Client: The target is a bacterial DUF5615 domain-containing protein.

Target sequence: MRPRFLLDEHLDRTIQAQLREIHVRLIGDKGVPPRGTPDPDILTWIEHNTYILVTNNRTTMPRHLIEHLQTGGHVPGILCFPQRTSIGIYIKELRGIWESFEPDQYRDVIQYLPQRRK

Starting nanobody, numbered sequentially along the chain: QVQLVETGGGLVQAGGSLRLSCATSGFTISNFRVGWYRQAPGKERELVASITSGGGTNYADSVKGRFTISRDNAKNTISLEMNSLKPDDTAVYYCNIILFRGLENLNWGQGTQVTVSS

Predicted complex (target, then binder):
């Protein structure tokens, strides 16, 4: 099954616009969490709605995931990019993940991106 | 980071068997992906087996068919059954939760030594 992505509220909407055939939502859109939703509530939401979270929050997201798992929760996955990552890198990595998605590779982990492959 | 304690290592002749155990107290590991790693002298630490919260397993080619990872959530333990041991399996063995991909884990326990004599 192809993944659905939820973009953190700080990420550029152009990422969504340039991934036309991929299901990408942005926090604050209708039917997804509103802007300002705390990270723990976002993790609960993506669990129940089967979204992969896309974020650049490297500082507190790891602790939130640990706490979520400790309380019996799970997540479909979290993709974490560096601060100041170009829109082109987001698009390339998300399309690549979408094209060869294997759910078990991402469940309950944070995947740091871009992937270091040559 | 969560640390787990490794036990069960020792000296064994080639062709022999060992069962390693990985446990902690005060921390529930049932929802976490866990891996066994090994590090031989002069080599990089490598993942040899992993198990998901749901029991899905993966193995390095070098141990496939000889090693079996399992979990017992009621006892809060992860085990590695090692059969048909070879001198090349000689290493310090570590277990750890697998929470991050694309970053190196920095919180390792003491590990347990496995030495396979010819």

Consultant: All structures and effects here are computed by structure prediction rather than measured, and real binding may differ.

Client: What does R101->P in the binder's CDR3 do?

Consultant: Predicted affinity is much lower. R101 pairs its backbone with the target's strand at I110 and Y112, lies against V109 and Q111, and hydrogen bonds to Q111 and the Q105 backbone. Proline only grazes I110 and Q111. It has no backbone NH to donate and bends the chain, which probably breaks the strand pairing. The starting design remains the current lead.

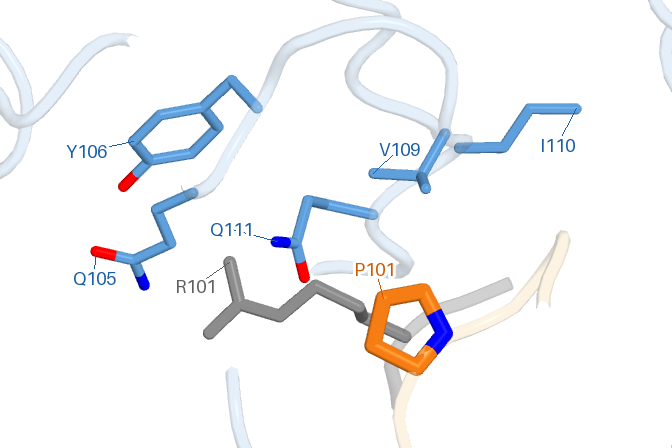
R101->P near target Q105 and V109 to Q111, with the old side chain gray, the new one orange and target residues blue. Throughout, dashed lines are the polar contacts of just the one model drawn; the discussion ignores those that don't recur across predictions.

Client: And T52->V, in CDR2?

Consultant: Predicted affinity is about the same. Valine swaps a hydroxyl for a methyl group, but neither residue makes steady contact with the target, so little seems to depend on that chemistry. The change is not kept.

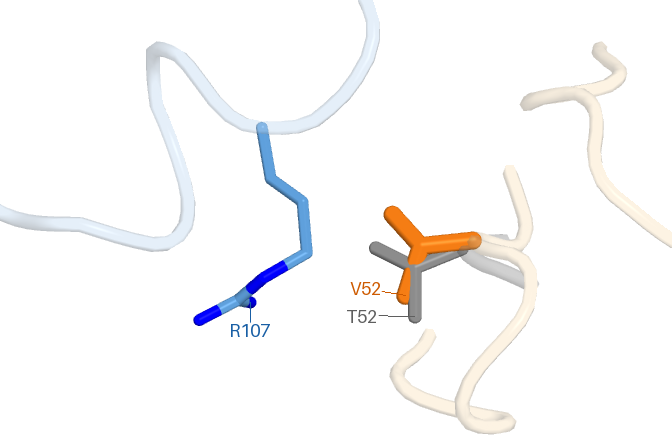
T52->V with target R107.

Client: What about N31->Q + R33->Q + L99->W?

Consultant: This mutant has far lower predicted affinity and is dropped. In CDR1, N31 normally hydrogen bonds to the target backbone at L69, G72 and G73, and R33 to the backbone at D104 and R107. In CDR3, L99 rests against the target helix at L65 and I66 and pairs with I110. The mutant cannot be placed reliably on the target, so I can neither describe its contacts nor blame any single change.

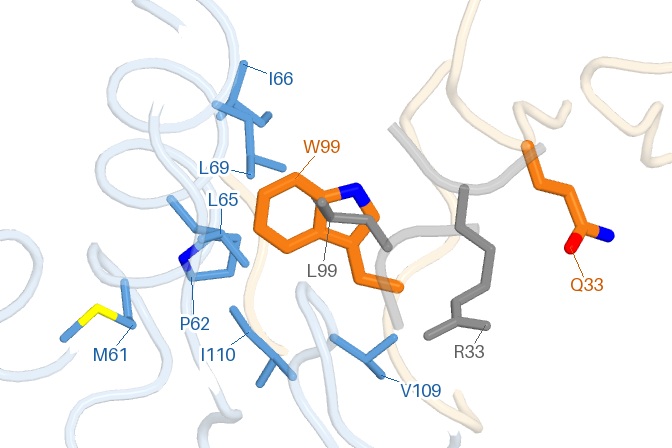
L99->W and R33->Q with target residues including L65, I66, V109 and I110.

Client: How does F27->Y in CDR1 fare?

Consultant: It gives higher predicted affinity. Phenylalanine touches only the target's Q70, whereas tyrosine reaches I66 as well. The added hydroxyl makes no identified hydrogen bond, so the likely benefit is fuller coverage of the helix surface. This mutant becomes the current lead.

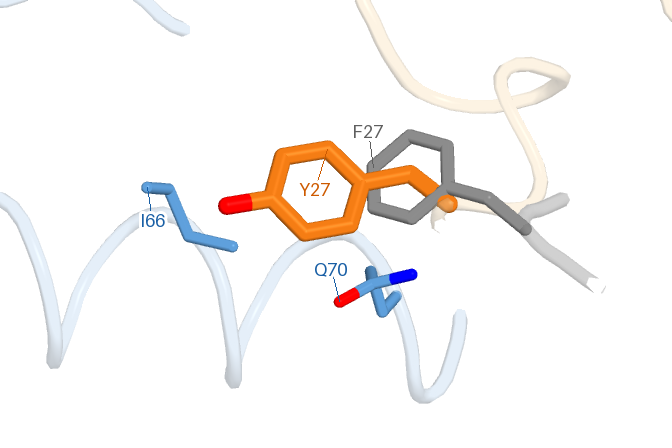
F27->Y beside target I66 and Q70.

Client: What happens with G102->I in CDR3?

Consultant: Predicted affinity is much lower than for the current lead. Glycine just brushes the target's Q111 and Y112, and isoleucine makes no steady contact. Next door, the binder's R101 loses its backbone hydrogen bonds to both residues, though it gains a side-chain bond to Q111. Glycine may allow a loop shape that a bulky, branched residue resists, so G102 stays.

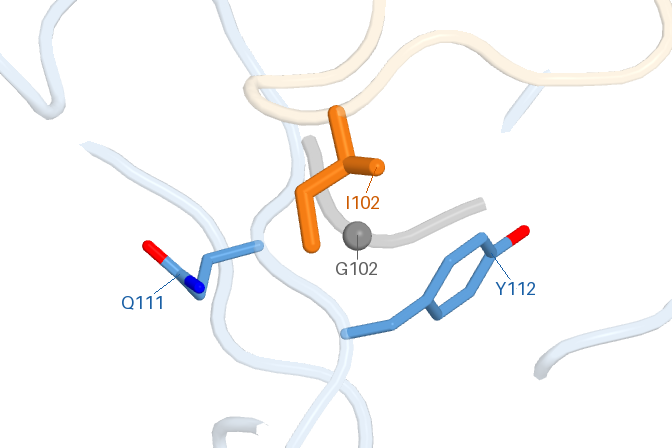
G102->I next to target Q111 and Y112.

Client: And I98->R, near the start of that loop?

Consultant: Here too predicted affinity is far lower. Isoleucine lightly touches the target's D108 and V109. Arginine only skims V109 and forms no salt bridge with D108, while the binder's Y27 loses contact with I66. These small differences don't explain so large a drop, although I98 might help support the binding loops. It is retained.

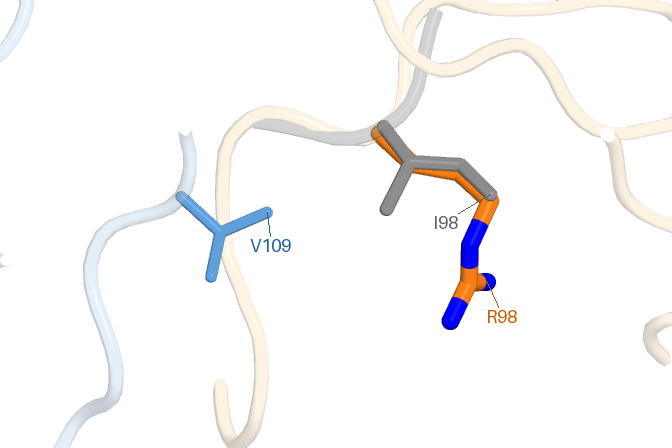
I98->R near target V109.

Client: What does G56->S in CDR2 give?

Consultant: There is no real difference in predicted affinity. Glycine has no steady target contact, and serine comes just within reach of the target's D104 without a hydrogen bond. The current lead is unchanged.

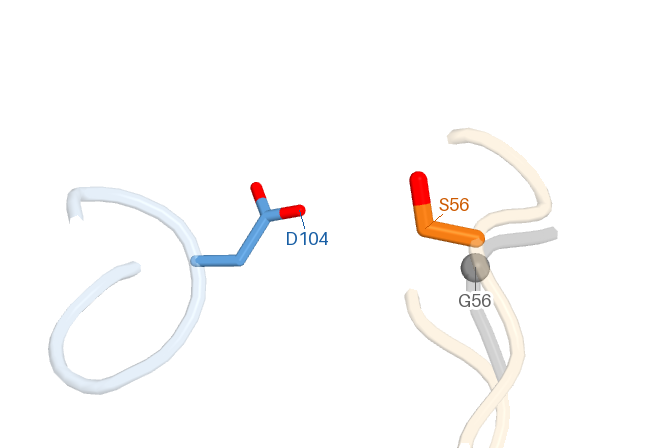
G56->S near target D104.

Client: How about N31->I in CDR1?

Consultant: That leaves predicted affinity much lower. Asparagine sits where the target helix runs into a loop, hydrogen bonding to H74 and to the backbone of L69, G72 and G73. Isoleucine leans against L69 and Q70 but cannot make those bonds. The binder's Y27 also loses I66 and Q70, and its F32 loses Q70, which suggests that the asparagine helps seat all of CDR1. N31 stays.

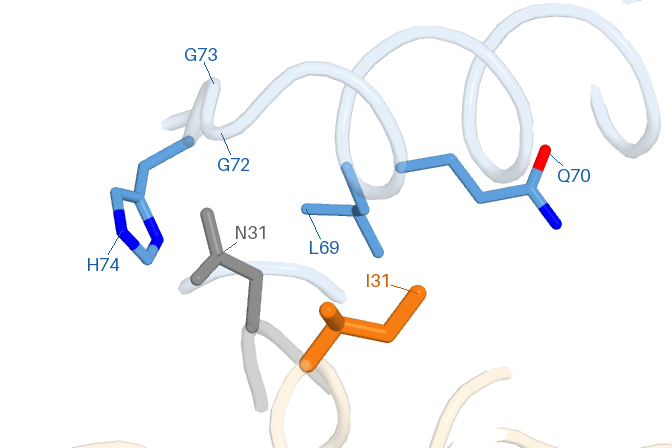
N31->I among target L69, Q70, G72, G73 and H74.

Client: What is the result of G56->S + R101->Y + L103->G?

Consultant: Predicted affinity is higher, and this mutant is now the current lead. S56 hydrogen bonds to the target's D104 this time. Y101 gives up arginine's contacts with Q105, but lies against V109 and Q111 and preserves the backbone pairing with I110 and Y112. G103 has only a faint contact with Y112, where leucine rested against it. The binder's N31 also loses its bonds to G72 and G73.

G56->S alone made no difference earlier, so the gain probably involves the CDR3 changes or the combination. I can't assign it to one residue.

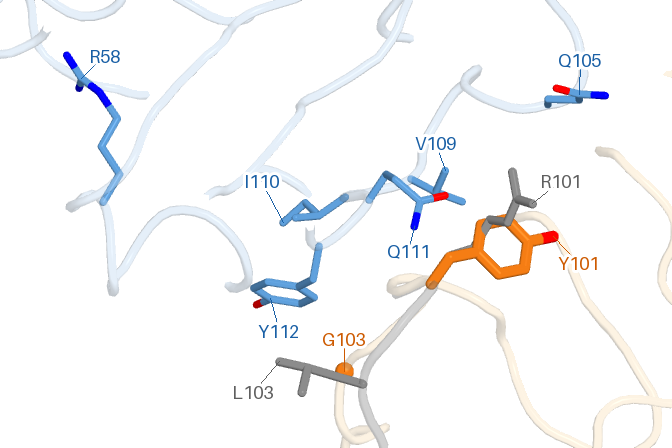
R101->Y and L103->G with target residues including Q105 and V109 to Y112.

Client: And S53->N + F100->Y + Y101->W?

Consultant: Together they give much lower predicted affinity. In CDR2, N53 only grazes the target's H74 and D108, as serine does. Y100 meets P62, I110 and Y112, just like phenylalanine. W101 keeps the strand pairing and gains a hydrogen bond to the Q105 backbone, but loses the backbone bond to Q111. The binder's N31 also loses close contact with G72 and H74. All three side chains grow, so crowding is possible, but the contacts don't identify a cause. None is carried forward.

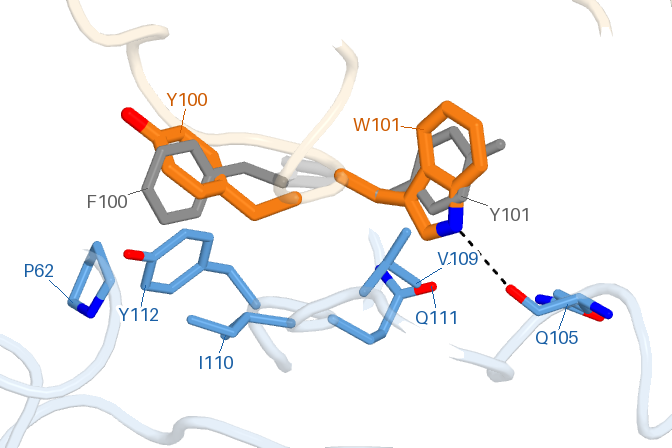
Y101->W and F100->Y with target P62, Q105 and V109 to Y112.

Client: What about T28->N in CDR1?

Consultant: Predicted affinity is essentially unchanged. Both threonine and asparagine touch the target's Q70 only lightly. The binder's N31 regains its bonds to the G72 and G73 backbone, with no evident benefit. The current lead keeps T28.

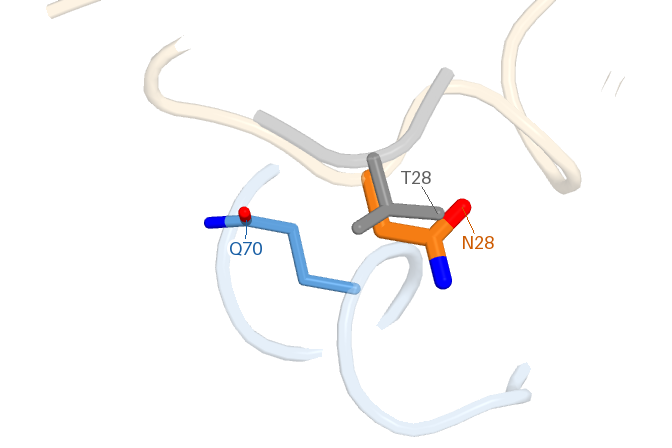
T28->N beside target Q70.

Client: How does N31->D come out?

Consultant: Its predicted affinity is far lower, so it is discarded. Asparagine hydrogen bonds to the target's L69 backbone and fits against L69, G72 and H74. Aspartate has only glancing contacts with L69, Q70, H74 and D108. The binder's F32 also loses I66, and its Y101 loses the backbone bond to Q111.

Aspartate is nearly the same shape as asparagine but, like isoleucine, has no side-chain NH to offer a backbone carbonyl. That points to a need for a hydrogen bond donor here. A negative charge near the target's D108 may add to the cost.

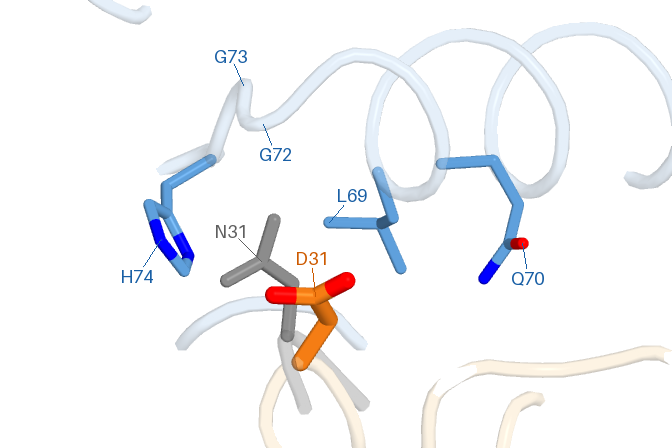
N31->D among target L69, Q70, G72, G73 and H74.

Client: And G54->D in CDR2?

Consultant: Predicted affinity stays about level. Glycine makes no steady contact, while aspartate forms a salt bridge with the target's R107, and the binder's N31 again picks up its bonds to G72 and G73. A charge pair at the edge of an interface may only just repay the cost of displacing water. The change is left out.

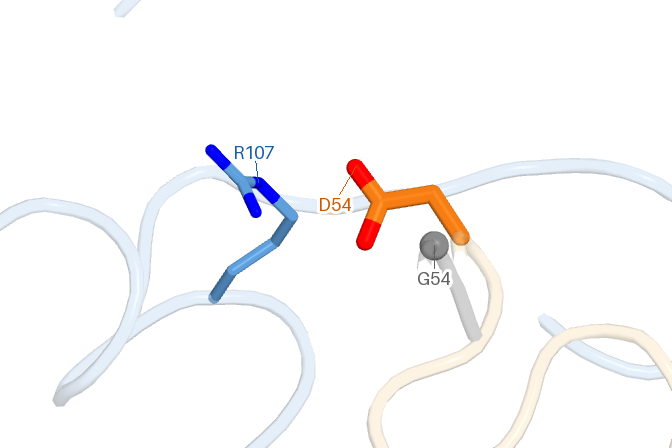
G54->D with target R107.

Client: What does R33->G do to CDR1?

Consultant: The outcome is much lower predicted affinity. Arginine hydrogen bonds to the target backbone at D104 and R107 and lies against V109, and glycine makes none of these contacts. The binder's Y27 also slips away from I66 and Q70, and its N31 from G72. A new hydrogen bond from binder S53 to target D108 doesn't compensate. The long arginine appears to anchor this side of the site, and it stays.

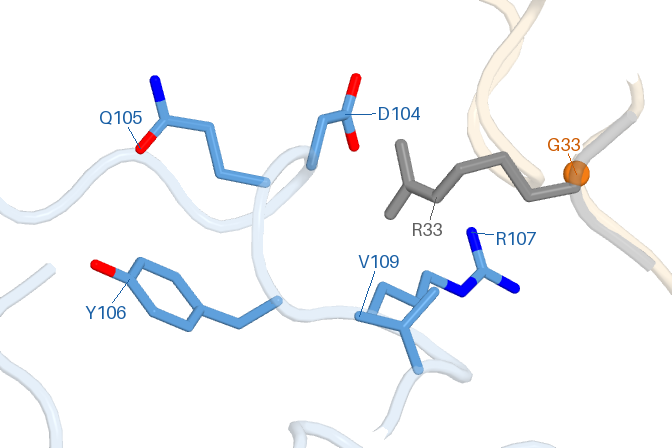
R33->G with target D104 to R107 and V109.

Client: What about F100->S in CDR3?

Consultant: Predicted affinity is higher, making this mutant the current lead. Phenylalanine contacts the target's P62, I110 and Y112, and serine keeps I110 and Y112. Elsewhere in the binder, N31 regains its bond to G72 and S56 settles against D104, while Y101 loses its backbone bond to Q111. The contacts don't fully explain the gain. A smaller side chain may let the nanobody sit more comfortably between the target's helix and strand.

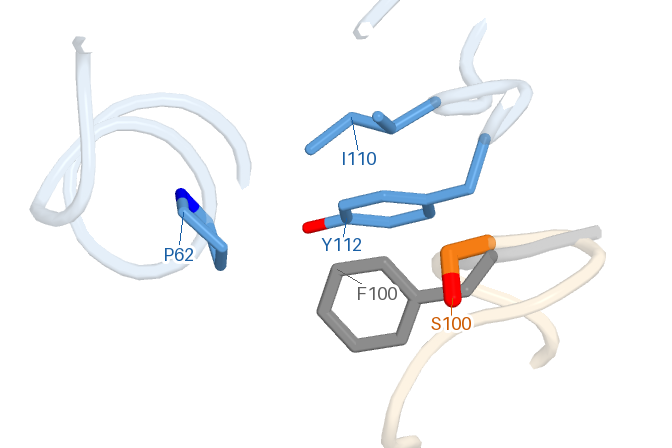
F100->S with target P62, I110 and Y112.

Client: And Y101->F beside it?

Consultant: Predicted affinity is about the same. Phenylalanine keeps the contact with the target's V109 and the backbone pairing with I110 and Y112. It trades tyrosine's close fit against Q111 for a backbone hydrogen bond to it, and the binder's N31 loses its bond to G72. The hydroxyl seems dispensable, but with nothing gained, Y101 stays.

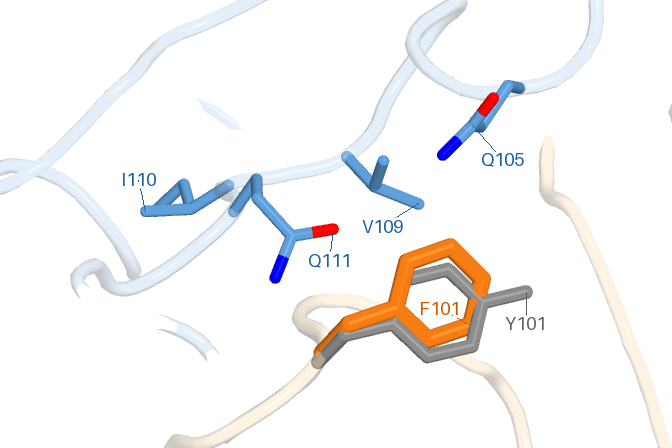
Y101->F with target Q105, V109, I110 and Q111.

Client: Which design is best overall?

Consultant: The current lead, carrying F27->Y + G56->S + F100->S + R101->Y + L103->G. Its predicted affinity is far higher than the starting nanobody's, and its interface is modelled with confidence.

Final sequence: QVQLVETGGGLVQAGGSLRLSCATSGYTISNFRVGWYRQAPGKERELVASITSGGSTNYADSVKGRFTISRDNAKNTISLEMNSLKPDDTAVYYCNIILSYGGENLNWGQGTQVTVSS

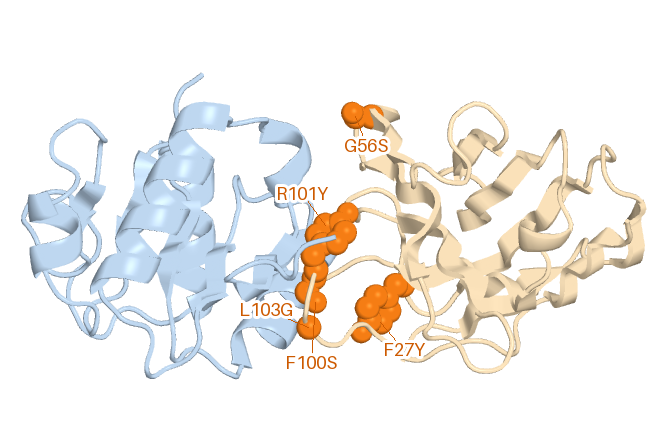
The whole final complex, with the target pale blue, the binder pale orange and side chains that differ from the start as orange spheres.

Client: What does this target want from a binder?

Consultant: The predictions favor a binder that pairs backbone to backbone with the target's strand at I110 and Y112, through binder positions 99 and 101, while covering the neighboring helix. Leucine at 99 meets the target's P62, L65 and I66, and aromatic rings at 27 and 32 cover I66 and Q70, with tyrosine preferred to phenylalanine at 27. Small serine is favored over phenylalanine at 100. Tyrosine and phenylalanine serve about equally at 101, over the target's V109.

They also favor side chains that donate hydrogen bonds to the target's backbone: asparagine at 31 for the end of the helix at L69, and arginine at 33 for D104 and R107. The binder's S56 adds a bond to D104, though its own contribution is uncertain.

The changes to avoid are proline at 101, isoleucine in place of G102, arginine in place of I98, isoleucine or aspartate at 31, and removal of the R33 side chain. Extra contacts at the rim, even a salt bridge to the target's R107, bring no predicted gain on their own.